# Designing a minibinder against UreE

The starting design is a 67-residue minibinder that lays its second helix across the target, a Verrucomicrobiota protein containing a urease accessory protein UreE C-terminal domain. Every structure and binding outcome here is a prediction from modeled complexes, not a measurement.

Target: MHLITTHFHDIPESKTRIPLKIDRRKLAKRRFRATADDGTDFGFDLPHPLKHGTPFHQTDEAVYLIDQAPEPVLRIEIADAEQAALYGWMIGNMHFKAAFESNAILAEDDPAVRQMLERSDIPFEEATAVFQPPSNAAAHHHH

Starting binder: SKEEKKIIAIIIRAIIKELKKILKELKKSLKSGGKGSFAGMSKDELEDAIEYVEFYIFFLEFELKKL

Structure prediction before any mutation:
């Protein structure tokens, strides 16, 4: 059992990578208990939530990484930055989360979001993805 | 002292035991759709409570090992 209060950035290439599978809701918390795929038990007491792919613990042989579970999303293709800004604003104005890819917006799969997209004649498709929207804390972040 | 650490350990073990009972009841309530000892809590509230109790059990077990 290990208490994790920090993380690191470098993933040693020589070490076996051991995932800790976790859903987005739980990962958003600062304090939680989780078990890695090898059965190693961890407690997290963090100043800020960890992100998918973050290394948080290592031994001589292994490095442990956050493996966020994929979830249902709505995928909306975008043509340019102006369209991305408009669609992102529309989803955010409804108080739903959105994530941004190079040519698409991912939105929460919610009936209200589906209905808005349909009423606005905005094409979308159902998908499964590791959903990483900006947080409200990130939106209020200062230099 | 060694004797103070033994007393603290007994207290910590007793708290862990009570938290494990609470955890079991929370999990039963979640599986039953909010019925039982924690009636009136939503699914999200039950999941949050379970996670809080699981973390505190972990933390107390971690502290116990340091004694």
């Amino acid at each position: 059992m290990h208490l994790i209060t920090t993380h690191f950035h470098d993933i040693p290439e020589s070490k076996t990578r051991i995932p800790l599978k976790i859903d987005r809701r739980k990962l958003a918390k600062r304090r939680f208990r989780a078990t890695a795929d090898d059965g190693t038990d961890f407690g997290f007491d963090l100043p800020h939530p960890l992100k998918h792919g973050t290394p948080f613990h290592q031994t001589d042989e292994a490095v442990y990484l956050i493996d966020q579970a994929p979830e249902p999303v709505l995928r909306i293709e975008i043509a340019d930055a102006e369209q991305a800004a408009l669609y992102g604003w529309m989803i955010g104005n409804m108080h739903f989360k959105a994530a941004f890819e190079s040519n698409a917006i991912l939105a929460e799969d919610d009936p209200a979001v589906r209905q808005m997209l349909e009423r606005s004649d905005i094409p979308f498709e159902e998908a499964t993805a590791v959903f990483q929207p900006p947080s409200n804390a990130a939106a209020h972040h200062h230099h | 002292s060694k004797e103070e650490k033994k007393i603290i350990a007994i207290i910590i073990r007793a708290i862990i035991k009570e938290l494990k009972k609470i955890l079991k009841e929370l999990k039963k309530s979640l599986k039953s759709g909010g019925k039982g000892s924690f009636a009136g809590m939503s699914k999200d509230e039950l999941e949050d409570a379970i996670e809080y109790v699981e973390f505190y059990i972990f933390f107390l077990e971690f502290e116990l090992k340091k004694l």

The binder's Asp48 and Glu51 form salt bridges with the target's Arg25 and Lys29. Further along, Phe55 and Phe58 lie on the target's strands, Phe62 rests against its Met1 and Leu3, and Lys65 reaches Met1. Throughout, residues numbered 47 and above are the binder's, and those with lower numbers are the target's.

## Leucine at 47, tyrosine at 62

What are leucine in place of Glu47 and tyrosine in place of Phe62 likely to do to binding?

Result: Likely enhance it. Glu47 only grazes the target's Arg25, whereas leucine packs against it, presumably along its hydrocarbon stem. Tyrosine keeps the contacts with Met1 and Leu3. Neither change can take sole credit, and both enter the running best.

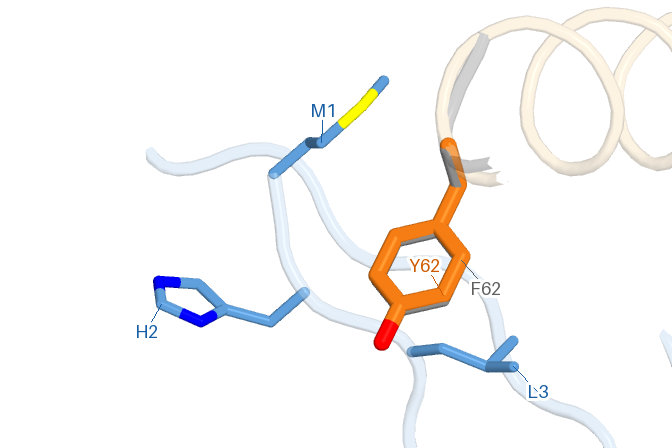
Tyrosine in place of Phe62 beside Met1, His2 and Leu3, with the old side chain gray, the new one orange and target residues blue. Throughout, dashed lines are the polar contacts of just the one model drawn; a bond that most other predictions lack is treated as absent in the text.

## Glutamine at 47, asparagine at 48

With glutamine in place of Leu47 and asparagine in place of Asp48, is the variant an improvement or a regression?

Result: Neither; predicted binding is on par with the running best, which stays. Glutamine hardly reaches the target's Arg25, and hydrogen bonds replace Asp48's salt bridges to Arg25 and Lys29. Glu61 also loses a salt bridge to Arg33. This end of the helix seems to tolerate neutral polar groups.

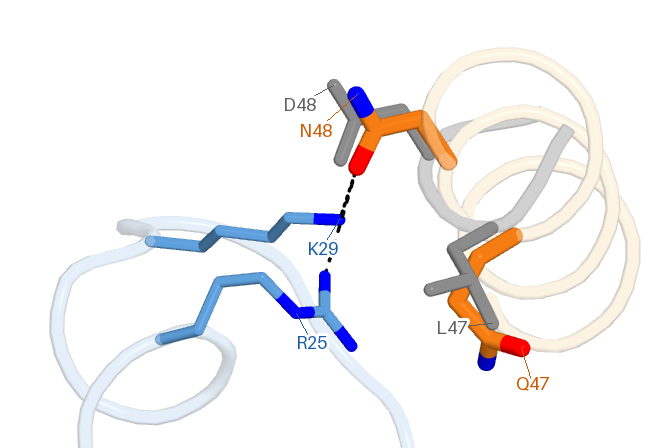
Glutamine in place of Leu47 and asparagine in place of Asp48, near the target's Arg25 and Lys29.

## Tryptophan at 55, isoleucine at 58

What is the expected outcome of tryptophan in place of Phe55 and isoleucine in place of Phe58?

Result: Probably greatly diminished binding, so both are dropped. The variant cannot be placed reliably on the target. In the running best, Phe55 covers the target's Arg31, Phe32, Gly43 and Asp45, while Phe58 spans Met1, His2, Leu3, Arg33, Asp41, Phe42 and Gly43. Both replacements are hydrophobic, which suggests that shape matters at one or both sites.

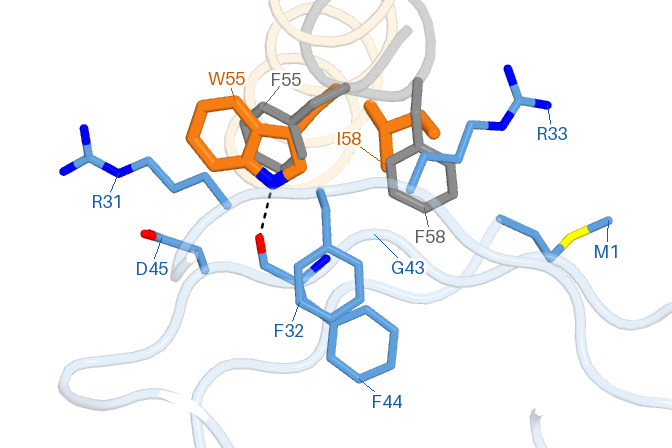
Tryptophan in place of Phe55 and isoleucine in place of Phe58, with target residues including Arg31, Phe32 and Gly43.

## Isoleucine at 54, arginine at 62

Would isoleucine in place of Glu54 and arginine in place of Tyr62 strengthen the binder's grip?

Result: No, the predicted grip is far weaker, and neither is kept. No dependable complex emerges. The changes remove an acid lying near the target's Lys26 and Arg33, and put a charge where a ring meets Met1 and Leu3. Either could be responsible.

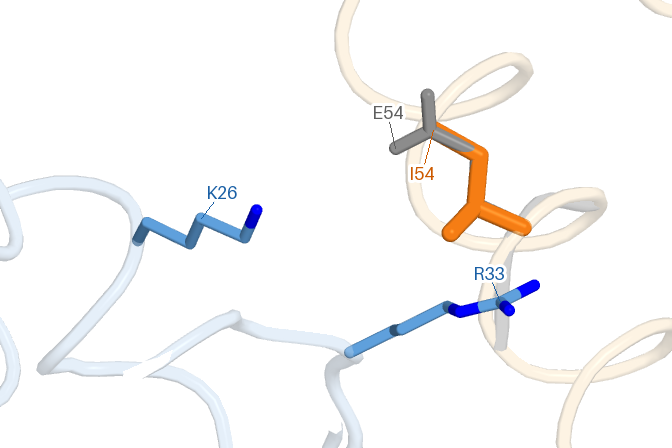
Isoleucine in place of Glu54 near the target's Lys26 and Arg33, laid onto the earlier design's pose.

## Aspartate at 51

With aspartate in place of Glu51, is binding increased, decreased or unchanged?

Result: Increased, by prediction, and Asp51 joins the running best. Glutamate forms salt bridges with the target's Arg25 and Lys29 but merely packs against Lys26. Aspartate pairs with all three, and Glu54 gains its own bridge to Lys26. The shorter side chain apparently seats the same charge better within this basic cluster.

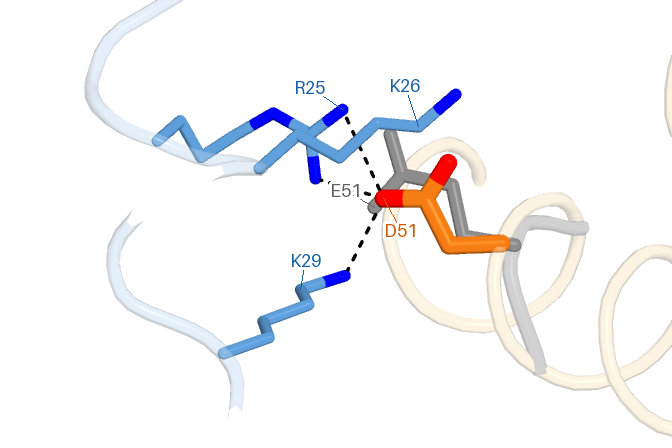
Aspartate in place of Glu51 among the target's Arg25, Lys26 and Lys29.

## Phenylalanine at 47, histidine at 58

Does a variant with phenylalanine in place of Leu47 and histidine in place of Phe58 hold on more tightly?

Result: Seemingly not; its modeled grip loosens drastically, and it is discarded. Its position on the target is uncertain. Leu47 touches only Arg25, whereas Phe58 covers a broad patch, so the smaller, more polar histidine is the likelier cause, though this step cannot separate them.

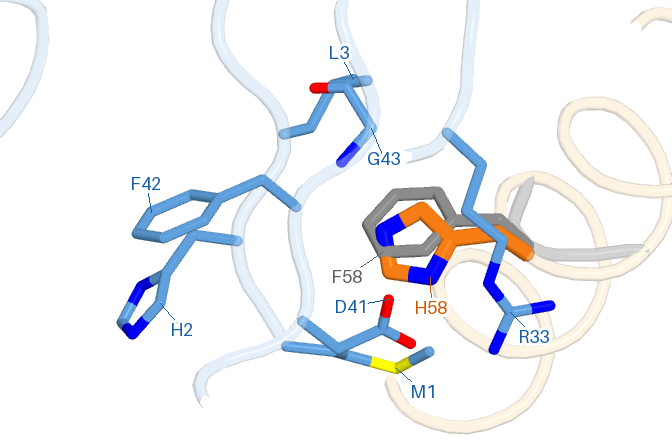
Histidine in place of Phe58, laid onto the earlier design's pose near target residues including Leu3, Phe42 and Gly43.

## Arginine at 62

What is arginine in place of Tyr62 likely to do on its own?

Result: Likely diminish binding, so tyrosine stays. Arginine still touches the target's Leu3 but loses Met1, suggesting that a ring covers these nonpolar residues better than a flexible, charged chain. The earlier pairing with Ile54 fares worse still, hinting that isoleucine carries its own cost, although the running best has since changed.

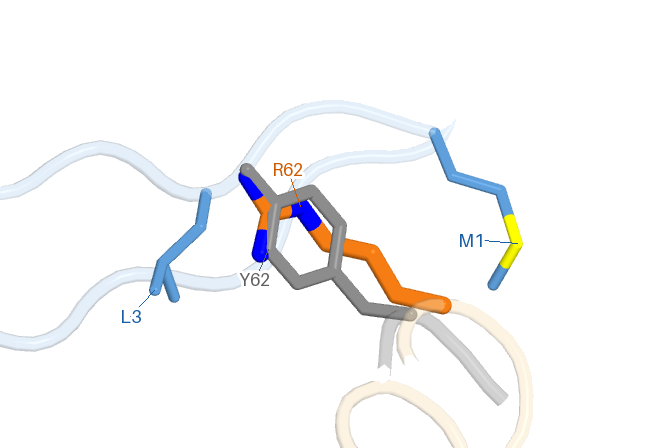
Arginine in place of Tyr62 beside the target's Met1 and Leu3.

## Leucine at 48, asparagine at 55

Are leucine in place of Asp48 and asparagine in place of Phe55 an improvement or a regression?

Result: A large predicted regression, and both are set aside. The binder finds no convincing position. Leucine cannot form Asp48's salt bridges to the target's Arg25 and Lys29, and asparagine lacks the ring that covers Arg31 and Phe32. Both losses may contribute.

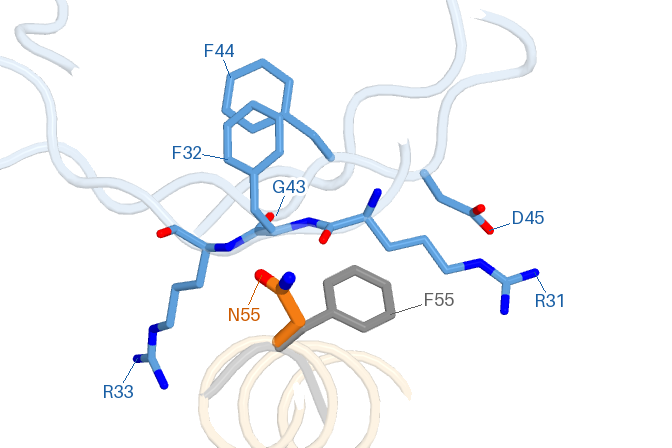
Asparagine in place of Phe55, laid onto the earlier design's pose near target residues including Arg31, Phe32 and Gly43.

## Glutamate at 51, phenylalanine at 62

What should we expect from glutamate in place of Asp51 and phenylalanine in place of Tyr62?

Result: Probably much diminished binding, so the running best stands. Both changes restore starting residues. Position 51 and Glu54 lose their salt bridges to the target's Lys26, reversing the earlier gain. Phenylalanine keeps Met1 and Leu3 and even adds His2, so the contacts do not show what advantage, if any, tyrosine offers.

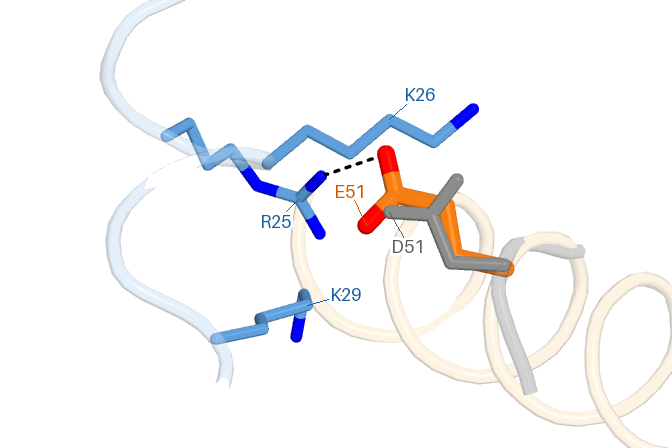
Glutamate in place of Asp51 among the target's Arg25, Lys26 and Lys29.

## Aspartate at 55

Would aspartate in place of Phe55 strengthen the grip?

Result: No, it is predicted to weaken it severely, and Phe55 remains. No trustworthy binding arrangement appears. An acid might seem a good partner for the target's Arg31, but the ring also covers Phe32 and Gly43 and lies against the acidic Asp45. This site probably needs nonpolar bulk more than charge.

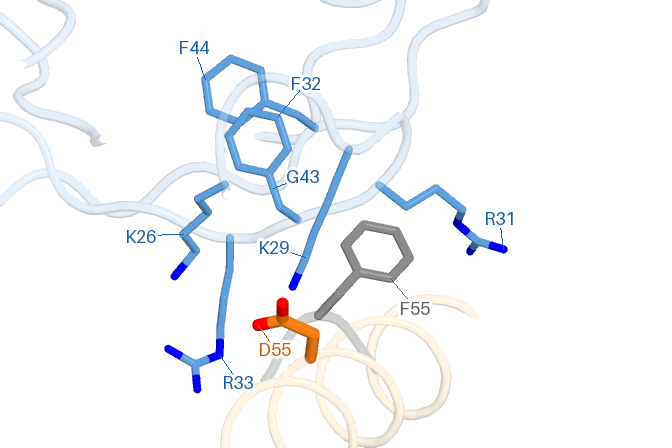
Aspartate in place of Phe55, with target residues including Lys29, Arg31, Phe32 and Gly43.

## Glutamate at 58

With glutamate in place of Phe58, is binding increased, decreased or unchanged?

Result: Sharply decreased in the prediction, so Phe58 is retained. Again the binder cannot be positioned with confidence. Glutamate gives up the ring's broad packing and would put a negative charge near the target's Leu3, Phe42 and Asp41. Nearby Arg33 apparently cannot compensate.

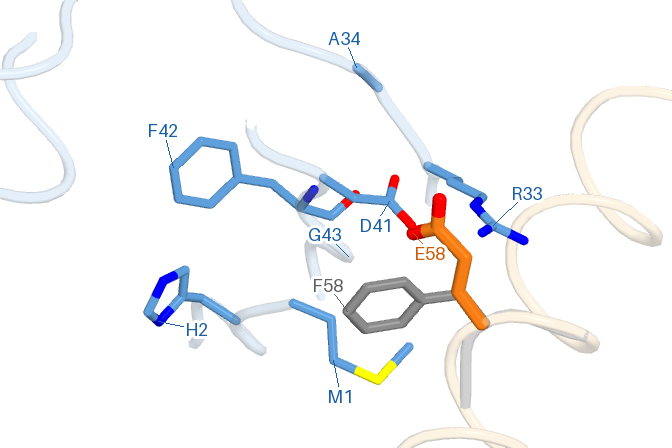
Glutamate in place of Phe58, laid onto the earlier design's pose near target residues including Arg33, Asp41 and Phe42.

## Methionine at 59

Does methionine in place of Phe59 make the binder hold on more tightly?

Result: Seemingly yes, in the model, and Met59 enters the running best. Phenylalanine only brushes the target's Leu3, while methionine packs against it. A flexible nonpolar chain can plausibly reach a surface that the rigid ring misses.

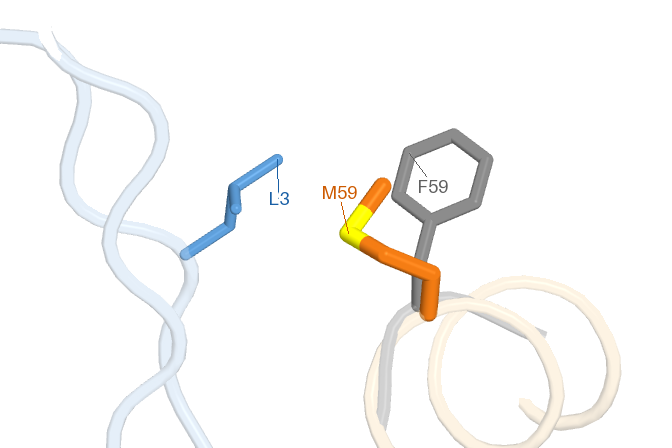
Methionine in place of Phe59 beside the target's Leu3.

## Leucine at 55

What is leucine in place of Phe55 likely to do to binding?

Result: Likely diminish it, so phenylalanine stays. Both side chains pack against the target's Arg31 and Phe32, and Glu54 even gains a backbone hydrogen bond with Arg33. The contacts alone do not explain the loss, but a flat ring may fit this surface more closely.

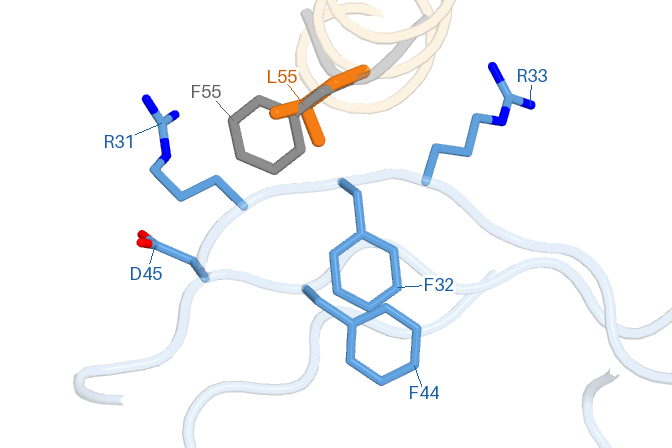
Leucine in place of Phe55, with the target's Arg31, Phe32, Arg33, Phe44 and Asp45.

## Tyrosine at 60

Is tyrosine in place of Leu60 an improvement or a regression over the running best?

Result: Neither; it is predicted to perform on par and is not adopted. Neither residue makes lasting contact with the target, which probably explains the indifference. Phe55 picks up a contact with the target's Asp45, without evident benefit.

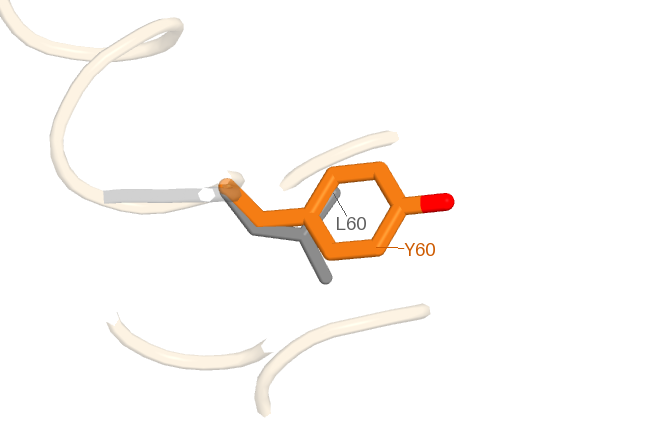
Tyrosine in place of Leu60, with no target residue close enough to be drawn.

## Leucine at 61

What is the expected outcome of leucine in place of Glu61?

Result: Probably unchanged binding, so Glu61 is kept. Both pack against the target's Met1. Glutamate also forms a salt bridge with Arg33 but sits near the like charge of Asp41. Leucine removes attraction and repulsion together, and the two may roughly cancel.

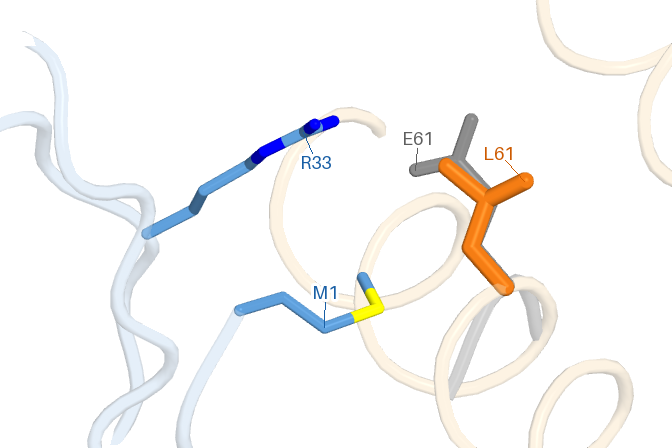
Leucine in place of Glu61 near the target's Met1 and Arg33.

## Valine at 47, tyrosine at 58

Would valine in place of Leu47 and tyrosine in place of Phe58 strengthen the grip?

Result: No, the computed grip is much weaker, and neither is carried forward. Valine loses touch with the target's Arg25. Tyrosine hydrogen-bonds to the backbone of His2, Asp41 and Gly43 but no longer packs against Leu3. Meanwhile Glu54 loses its contacts with Lys26 and Arg33, and Glu61 its bridge to Arg33. Accommodating the hydroxyl may shift the helix.

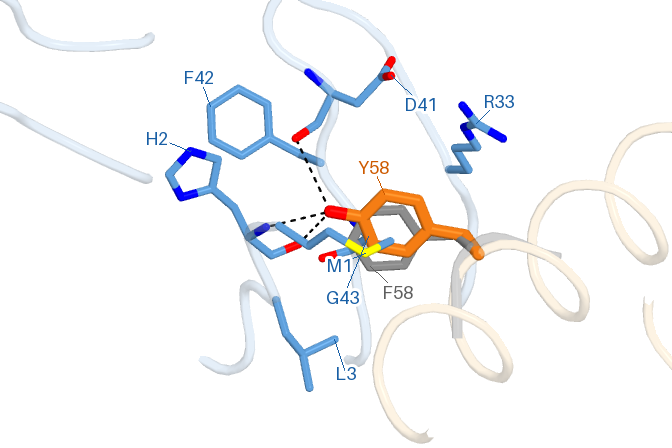
Tyrosine in place of Phe58, with target residues including His2, Leu3, Asp41 and Gly43.

## Tyrosine at 58, leucine at 61

With tyrosine in place of Phe58 and leucine in place of Glu61, is binding increased, decreased or unchanged?

Result: Decreased, by prediction, and the running best stands. Tyrosine makes the same backbone hydrogen bonds and again loses the target's Leu3, while Glu54 loses Lys26 and Arg33. Leucine keeps Met1 but gives up the bridge to Arg33. Since Leu61 alone makes little difference, tyrosine is the probable cause.

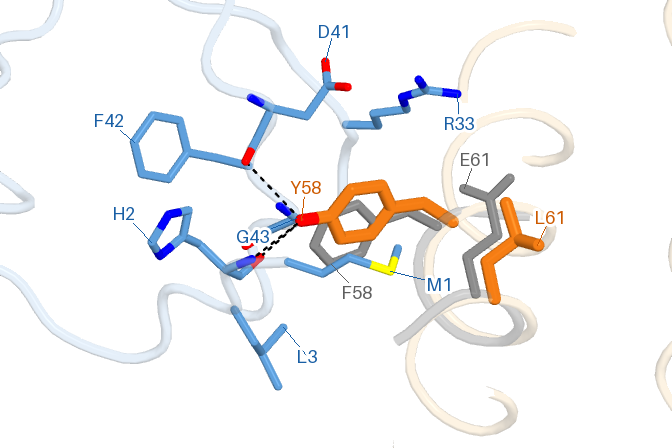
Tyrosine in place of Phe58 and leucine in place of Glu61, with target residues including Met1, Leu3, Arg33 and Asp41.

## The overall best design

The best design carries Leu47, Asp51, Met59 and Tyr62. It is predicted to bind far better than the start, with a confidently modeled interface.

Final binder: SKEEKKIIAIIIRAIIKELKKILKELKKSLKSGGKGSFAGMSKDELLDAIDYVEFYIFMLEYELKKL

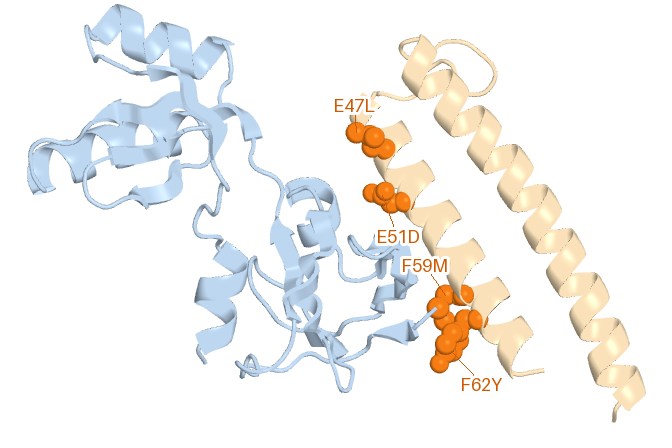
The whole final complex, with the target pale blue, the binder pale orange and side chains that differ from the start as orange spheres.

## What this target wants from a binder

The predictions favor a helix with phenylalanines at 55 and 58 lying on the target's strands. Every variant replacing either fares worse, whether the newcomer is charged, polar, aliphatic or another ring.

On one side, they favor acids facing the target's Arg25, Lys26 and Lys29, especially the short Asp51, supported by Asp48 and Glu54. On the other, they favor methionine at 59 against the target's Leu3 and tyrosine at 62 over Met1 and Leu3. Leucine suits 47, although glutamine there is tolerated alongside Asn48, and positions 60 and 61 allow some freedom.

The predictions argue against acids at 55 or 58, arginine at 62, and trading the fit of Phe58 for extra hydrogen bonds.